# Mutating a minibinder against a STAS/SEC14 domain protein

The target was a STAS/SEC14 domain-containing protein from Bacteroidota, possibly just one domain of it.

Target sequence: MFVSGLGFIMISDEKFIYVYNNDEKILYKSYFGNITIYDITSSWDIAIEQQLIPQGTIGVINNFLEARFDFNSLNDFKKIPEYYQQNLNAFSGLRFAIVTVSPKDMVVPVLVKEYDKGYESRPFSTVEAARQWILERF

Starting binder: MRVIVVELPVEPDPELERLVRRKFREFRAGENEELRYRVIGGRRYRARRYELYRENPDAPKLKLRIELEEEE

Structure prediction before any mutation:
Amino acid sequence: MFVSGLGFIMISDEKFIYVYNNDEKILYKSYFGNITIYDITSSWDIAIEQQLIPQGTIGVINNFLEARFDFNSLNDFKKIPEYYQQNLNAFSGLRFAIVTVSPKDMVVPVLVKEYDKGYESRPFSTVEAARQWILERF
Amino acid sequence: MRVIVVELPVEPDPELERLVRRKFREFRAGENEELRYRVIGGRRYRARRYELYRENPDAPKLKLRIELEEEE
């Protein structure tokens, strides 16, 4: 269902929803359930293949409010920035907000942020704080 | 007043350990806002402690401990 202004694109998957706000130039990427490293990378493969990151996008809100990380080891966090570097053409210059609930899940984006190269990432507890951060440059 | 305590095991890895300890030093020095607060179930929690430690000298893994307390 599309609402307000420049439209709202909903793409349903068993674990992912992609919604683009064309006024803000922000992709809202929502995750549901137990989310593995593979879920994260495959959800981005879908976004790239389907061109869900339009030219002019300034940021992404990765919303894990209805999700939990399901990683075998904390050390596996490095696979996330490795994926981003392998696909930097899609991600260069973006602000990635990562919104989590659980205290243990916040450790992951704090560590991932240390590997930011060509893009910028930051953890948050709320979508509104994430949105404000992405928009503050503009 | 609620207090939330989380512990998780961490495989020894010198690079990971340096990174985690640096982030925790930044928190203790008041230099890391991302680690200071969480909103959980509509309530705001202030982080009280982040620590990476080995429970005893012979433990094969480290423990990462997080303590949050509810703000008034």
């Amino acid at each position: 269902m599309f609402v307000s202004g420049l439209g709202f694109i909903m793409i349903s998957d068993e674990k992912f929803i992609y919604v683009y706000n064309n006024d803000e130039k922000i992709l809202y990427k929502s995750y549901f359930g137990n989310i593995t490293i593979y879920d994260i990378t495959s959800s981005w493969d879908i976004a790239i293949e389907q061109q869900l990151i339009p030219q002019g996008t300034i940021g992404v809100i990765n919303n894990f409010l209805e999700a939990r990380f399901d990683f075998n080891s904390l050390n596996d966090f490095k696979k996330i920035p490795e994926y981003y570097q392998q696909n930097l053409n899609a991600f260069s210059g973006l602000r990635f907000a990562i919104v989590t609930v659980s205290p243990k899940d916040m450790v992951v984006p704090v560590l991932v942020k240390e590997y930011d190269k060509g893009y910028e990432s930051r953890p948050f507890s709320t979508v509104e704080a994430a949105r404000q951060w992405i928009l503050e440059r503009f | 007043m609620r207090v939330i305590v989380v512990e998780l095991p961490v495989e020894p890895d010198p690079e990971l350990e340096r990174l985690v300890r640096r982030k925790f030093r930044e928190f203790r020095a008041g230099e890391n806002e991302e680690l200071r607060y969480r909103v959980i179930g509509g309530r705001r929690y202030r982080a009280r402690r982040y620590e990476l430690y080995r429970e005893n000298p012979d433990a094969p893994k480290l423990k990462l401990r997080i303590e949050l307390e509810e703000e008034e």

All structures and binding effects here were computed, not measured.

## Round 1: V10M/E11A/R22E

V10M/E11A/R22E had much lower predicted affinity than the starting binder, which remained the parent sequence. Binder V10 and E11 had only grazed the area around target N75, while R22, on the first helix, formed a salt bridge with target E114. The variant could not be placed reliably, but swapping that bridge for like charges plausibly hurt.

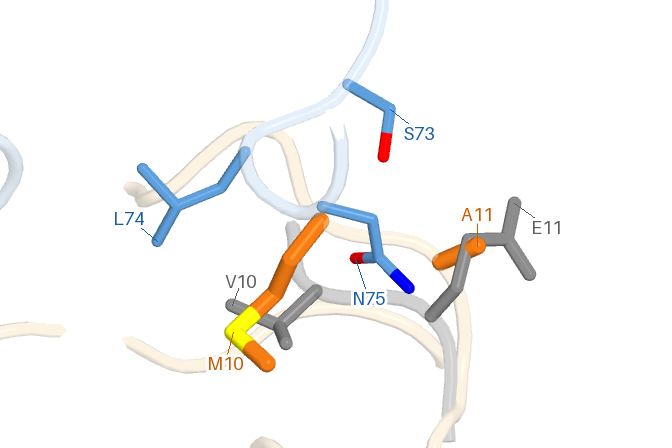
V10M/E11A near target S73, L74 and N75, with old side chains gray, new ones orange and target residues blue. Here and below, any dashes link polar atoms that lie close in one sampled model; a bond that most other predictions lack is treated as absent in the text.

## Round 2: R22H/L35V/I66M

R22H/L35V/I66M made predicted binding weaker. Binder loop residue L35 had rested on target V110, and I66, on the fourth strand, on target P103. No dependable complex emerged, though a shorter, mostly neutral histidine would probably struggle to keep the bridge to target E114.

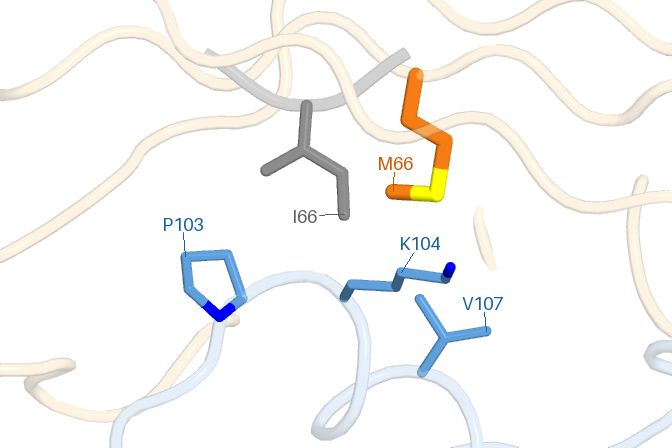
I66M with target P103, K104 and V107.

## Round 3: L35V/R38V

For L35V/R38V, the predicted result was a loss relative to the parent sequence. Binder R38, on the second strand, had hydrogen-bonded to target T100 and the V101 backbone while leaning on M106. The new pose was uncertain, but both valines may have been too short to cover the target surface.

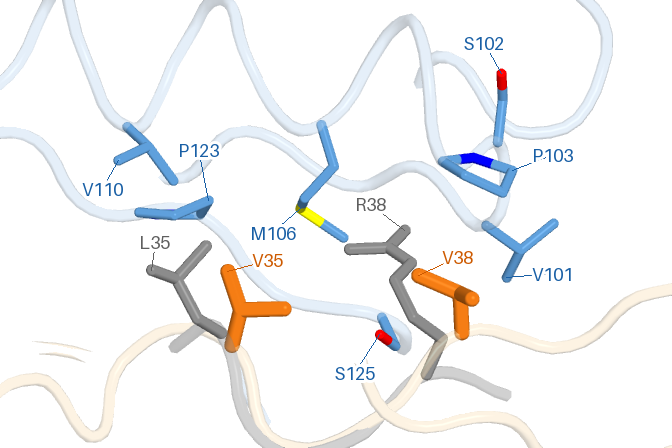
L35V/R38V with target residues including M106, V110 and P123.

## Round 4: K23T/V39L

K23T/V39L left a weaker predicted binder, with no trustworthy pose. Binder K23, on the first helix, had lain across target V110 and paired with E114, and threonine lacks both its reach and its charge. Binder V39, on the second strand, had touched target S125 and T126, so either mutation could have contributed.

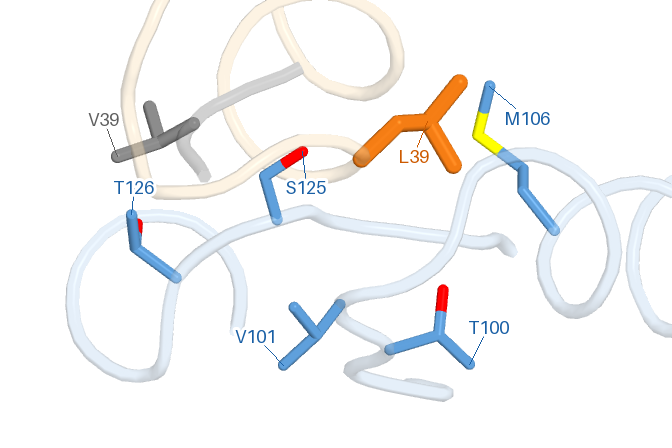
V39L laid onto the parent's pose, near target M106, S125 and T126.

## Round 5: E34Q/L68R

With E34Q/L68R, the binder ended up binding far worse in the prediction. Binder loop residue E34 had paired with target R122, and L68, on the fourth strand, had contacted target P103. The complex was unresolved, but neutralizing a salt bridge and putting charge against a nonpolar ring both looked unfavorable.

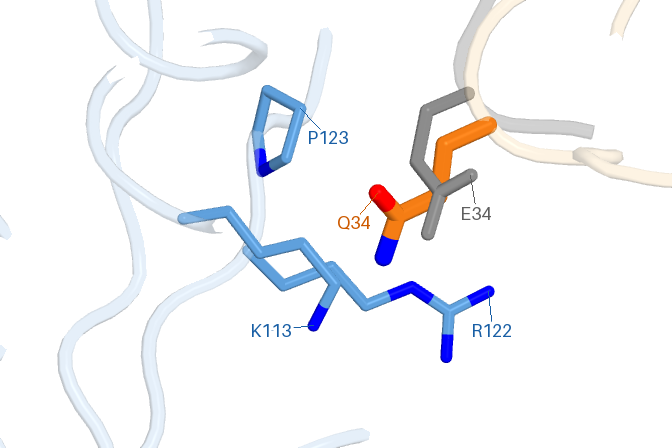
E34Q laid onto the parent's pose, near target K113, R122 and P123.

## Round 6: V6T/P9I

The call for V6T/P9I was that predicted binding went up, and this became the parent sequence. On the binder's first strand, position 6 moved its contact from target P103 to K104. P9 had made no lasting contact, whereas I9 formed a backbone-to-backbone hydrogen bond with target L74. Elsewhere, binder E15 lost its hydrogen bond to target Y115.

Proline has no backbone NH and restricts the chain, so replacing it may have let the strand pair with the target. Neither mutation was tested alone.

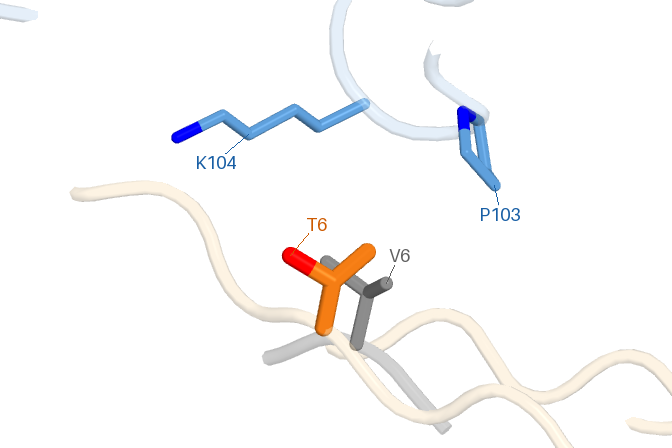
V6T with target P103 and K104.

## Round 7: K23R/V39I

K23R/V39I had predicted affinity similar to the parent sequence and was not kept. Binder R23 retained lysine's contact with target V110 and its bridge to E114, suggesting that either long, positive side chain fitted. Binder I39 kept the backbone hydrogen bond to target S125 and also touched T126, without evident benefit.

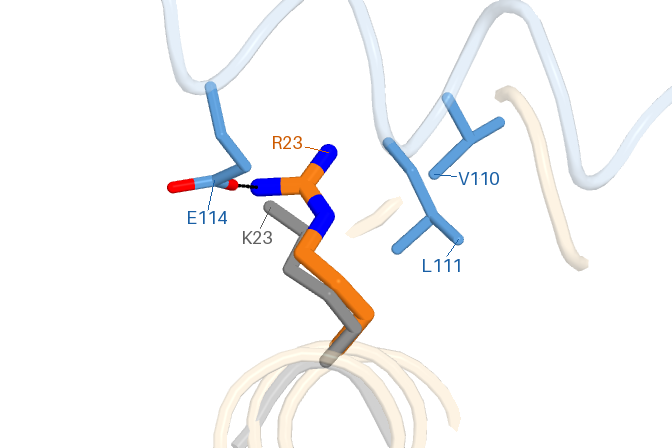
K23R with target V110, L111 and E114.

## Round 8: L16H/K23V

L16H/K23V made predicted binding much weaker. Binder L16, on the first helix, had nestled against target N75 and F77. With no reliable structure I could only infer that a polar ring suited this spot poorly, or that V23 missed the bridge to target E114.

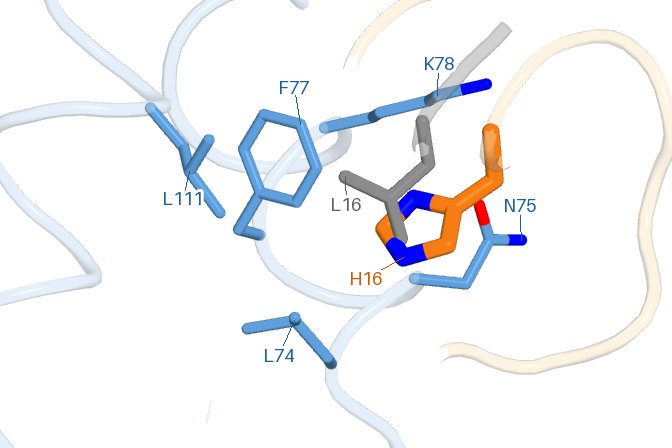
L16H with target residues including N75, F77 and L111.

## Round 9: E15F/L64M

For E15F/L64M, the predicted result was a large loss, with no convincing pose. Binder E15, on the first helix, had paired with target K78, a salt bridge phenylalanine cannot make. Binder L64, on the fourth strand, had sat against target V107, where flexible methionine may have fitted less snugly.

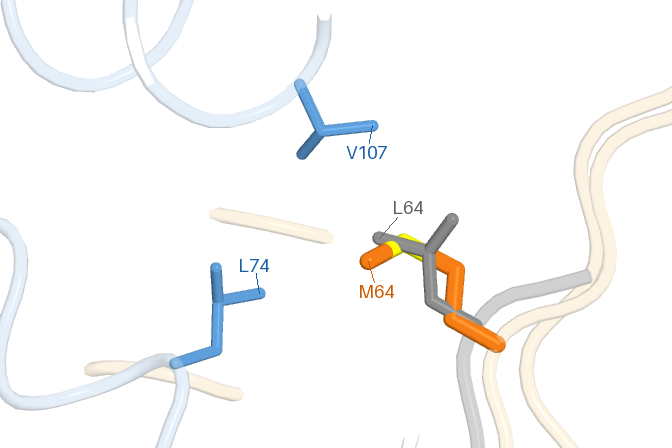
L64M with target L74 and V107.

## Round 10: E11R/L16M/R38F

E11R/L16M/R38F left a far stronger predicted binder, which became the parent sequence. Binder F38 traded arginine's hydrogen bonds for nonpolar contact with target M106, V107 and V110, a natural patch for an aromatic ring. Binder R11 added a hydrogen bond to target S73 and a salt bridge to D76, though it approached positive K79. Binder M16 left target F77 and touched L74, N75 and K78.

The pose shifted too: binder I4 and L8 gained contacts, while binder L19 left target L111 and binder E34 left target R122 and P123. This round alone could not apportion the credit.

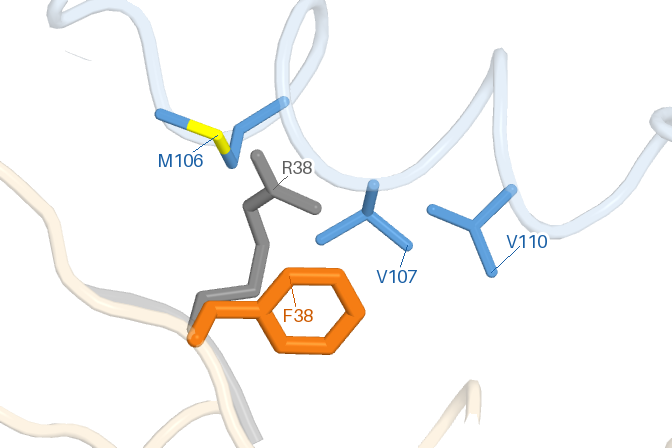
R38F near target M106, V107 and V110, with the old binder laid onto the new pose.

## Round 11: M16I/I40V/I66L

With M16I/I40V/I66L, the binder ended up binding far worse in the model. Binder I16 exchanged target L74 for F77. On the second strand, binder V40 kept target P103 but lost V101 and M106, while binder L66 moved from target V107 to P103. Thinner nonpolar coverage may have mattered, though a shift in pose blurred the explanation.

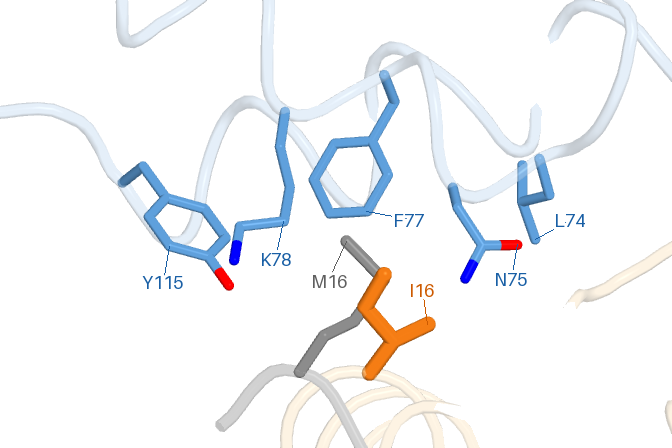
M16I with target residues including L74, F77 and K78.

## Round 12: E34F/L68M

The call for E34F/L68M was that predicted binding went sharply down. In this parent, binder E34 paired with target K113 and binder L68 touched target V107. Phenylalanine removed that charge pairing, but without a credible pose the cause stayed open.

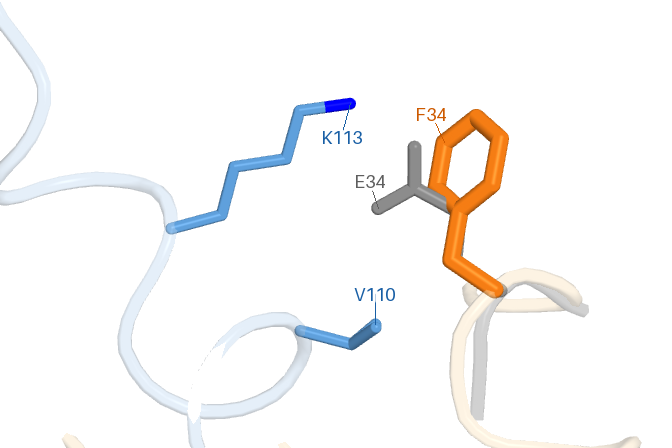
E34F laid onto the parent's pose, near target V110 and K113.

## Round 13: R11E/M16L

R11E/M16L had higher predicted affinity and became the parent sequence. Binder E11 kept the backbone hydrogen bond to target N75, giving up the links to S73 and D76 but escaping the like charge of K79. Binder L16 returned to target F77. As the pose shifted, binder L8, L19 and K23 picked up target V107, L111 and V110 respectively, although other contacts on the first strand were lost.

Both mutations were reversions, leaving R38F as the only difference from the round 6 design. That isolated it as the source of a large predicted gain.

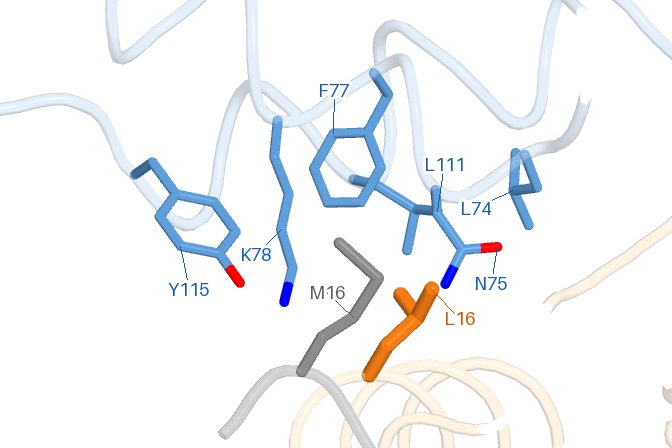
M16L with target residues including N75, F77 and L111.

## Round 14: D13P/E15L

D13P/E15L made predicted binding much weaker and gave no secure pose. Binder loop residue D13 now supplied the salt bridge to target K78, with E15 only brushing it. Removing both acids probably left that lysine unpartnered, and proline may have distorted the loop.

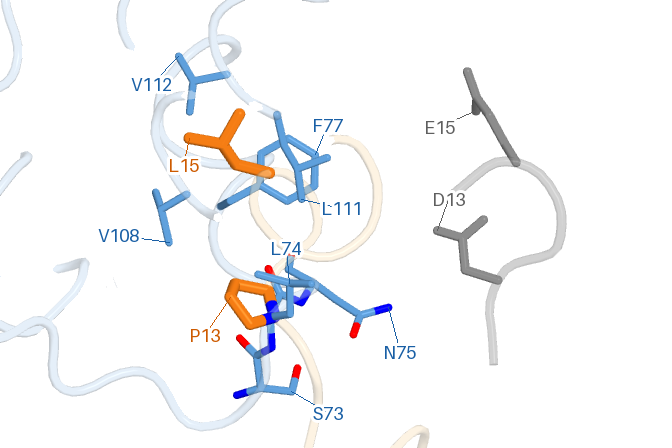
D13P/E15L laid onto the parent's pose, with target residues including N75, F77 and L111.

## Round 15: E11K/V20M/E34L

For E11K/V20M/E34L, the predicted result was a large loss. Binder K11 kept its backbone bond to target N75 and added S73, while M20, on the first helix, reached target L74 as well as L111. Binder L34 retained target P123 but lost M106 and V110, and binder L8 exchanged target V107 for L74. These modest changes did not clearly explain so large a drop.

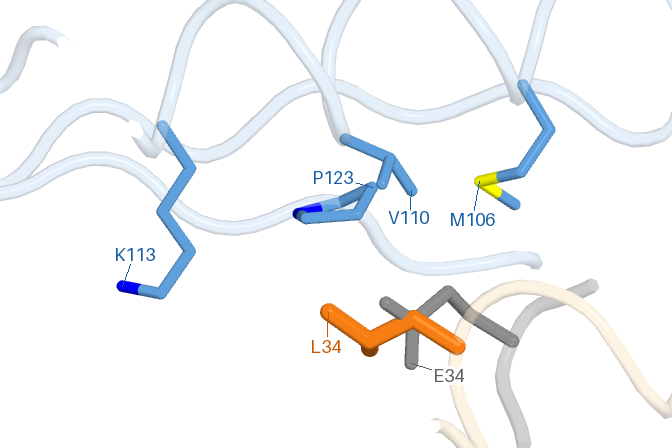
E34L with target M106, V110, K113 and P123.

## Round 16: E15R/R22L/I66P

E15R/R22L/I66P left a far weaker predicted binder that could not be positioned reliably. The mutations put positive charge near target K78, removed a bridge to target E114, and introduced proline into a binder strand lying against target P103 and K104. Any of these could have hurt.

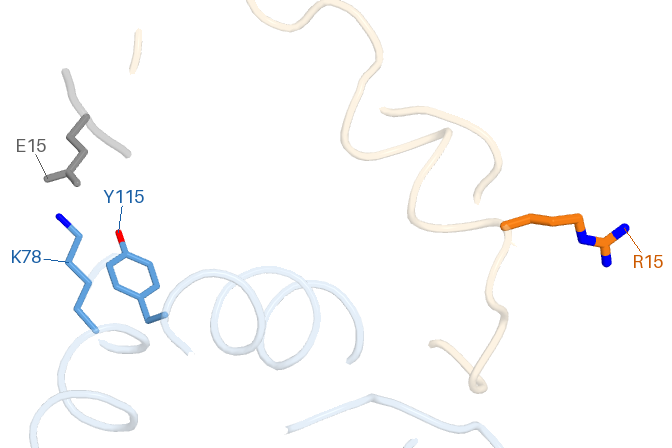
E15R laid onto the parent's pose, near target K78 and Y115.

## Round 17: E7I/E11K/F38P

With E7I/E11K/F38P, the binder ended up binding far worse in the prediction, its placement uncertain. Binder E7, on the first strand, had only skimmed target K104, and E11 had adjoined target N75. Binder F38 had covered target S102, P103 and M106. Proline probably sacrificed that coverage and strained the strand, though it was not tested alone.

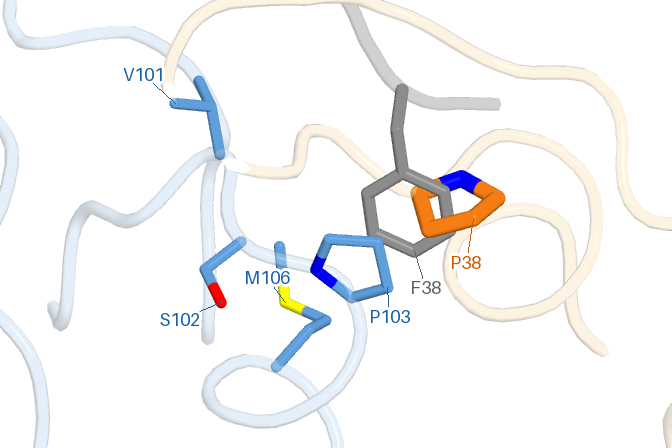
F38P laid onto the parent's pose, near target V101, S102, P103 and M106.

## What the predictions favored

The best design came from round 13 and carried V6T/P9I/R38F. It was predicted to bind far better than the starting binder, through a confidently modelled interface.

Final binder: MRVIVTELIVEPDPELERLVRRKFREFRAGENEELRYFVIGGRRYRARRYELYRENPDAPKLKLRIELEEEE

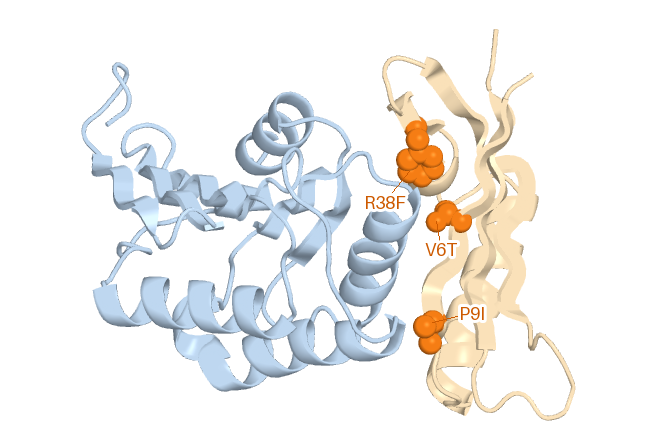
The final complex, with the target pale blue, the binder pale orange and side chains that differ from the start as orange spheres.

The predictions favored nonpolar coverage of the target helix running from P103 to L111. Binder F38 had the clearest support, with L8, L19, V20, L35, I40, I66 and L68 lying around the same surface. Nearby, binder L16 met target F77, and the backbones of binder I9 and E11 hydrogen-bonded to target L74 and N75.

At the edges, they favored long, positive side chains at binder positions 22 and 23 facing target E114, and an acid at 13 or 15 facing target K78. Every variant replacing binder E34 also fared worse.

The things to avoid were removing those charge pairs, shrinking nonpolar contacts, putting polar groups against nonpolar patches and placing proline in interface strands. Those cautions were inferences, since the mutations came in groups and many of the weaker variants had no reliable structure.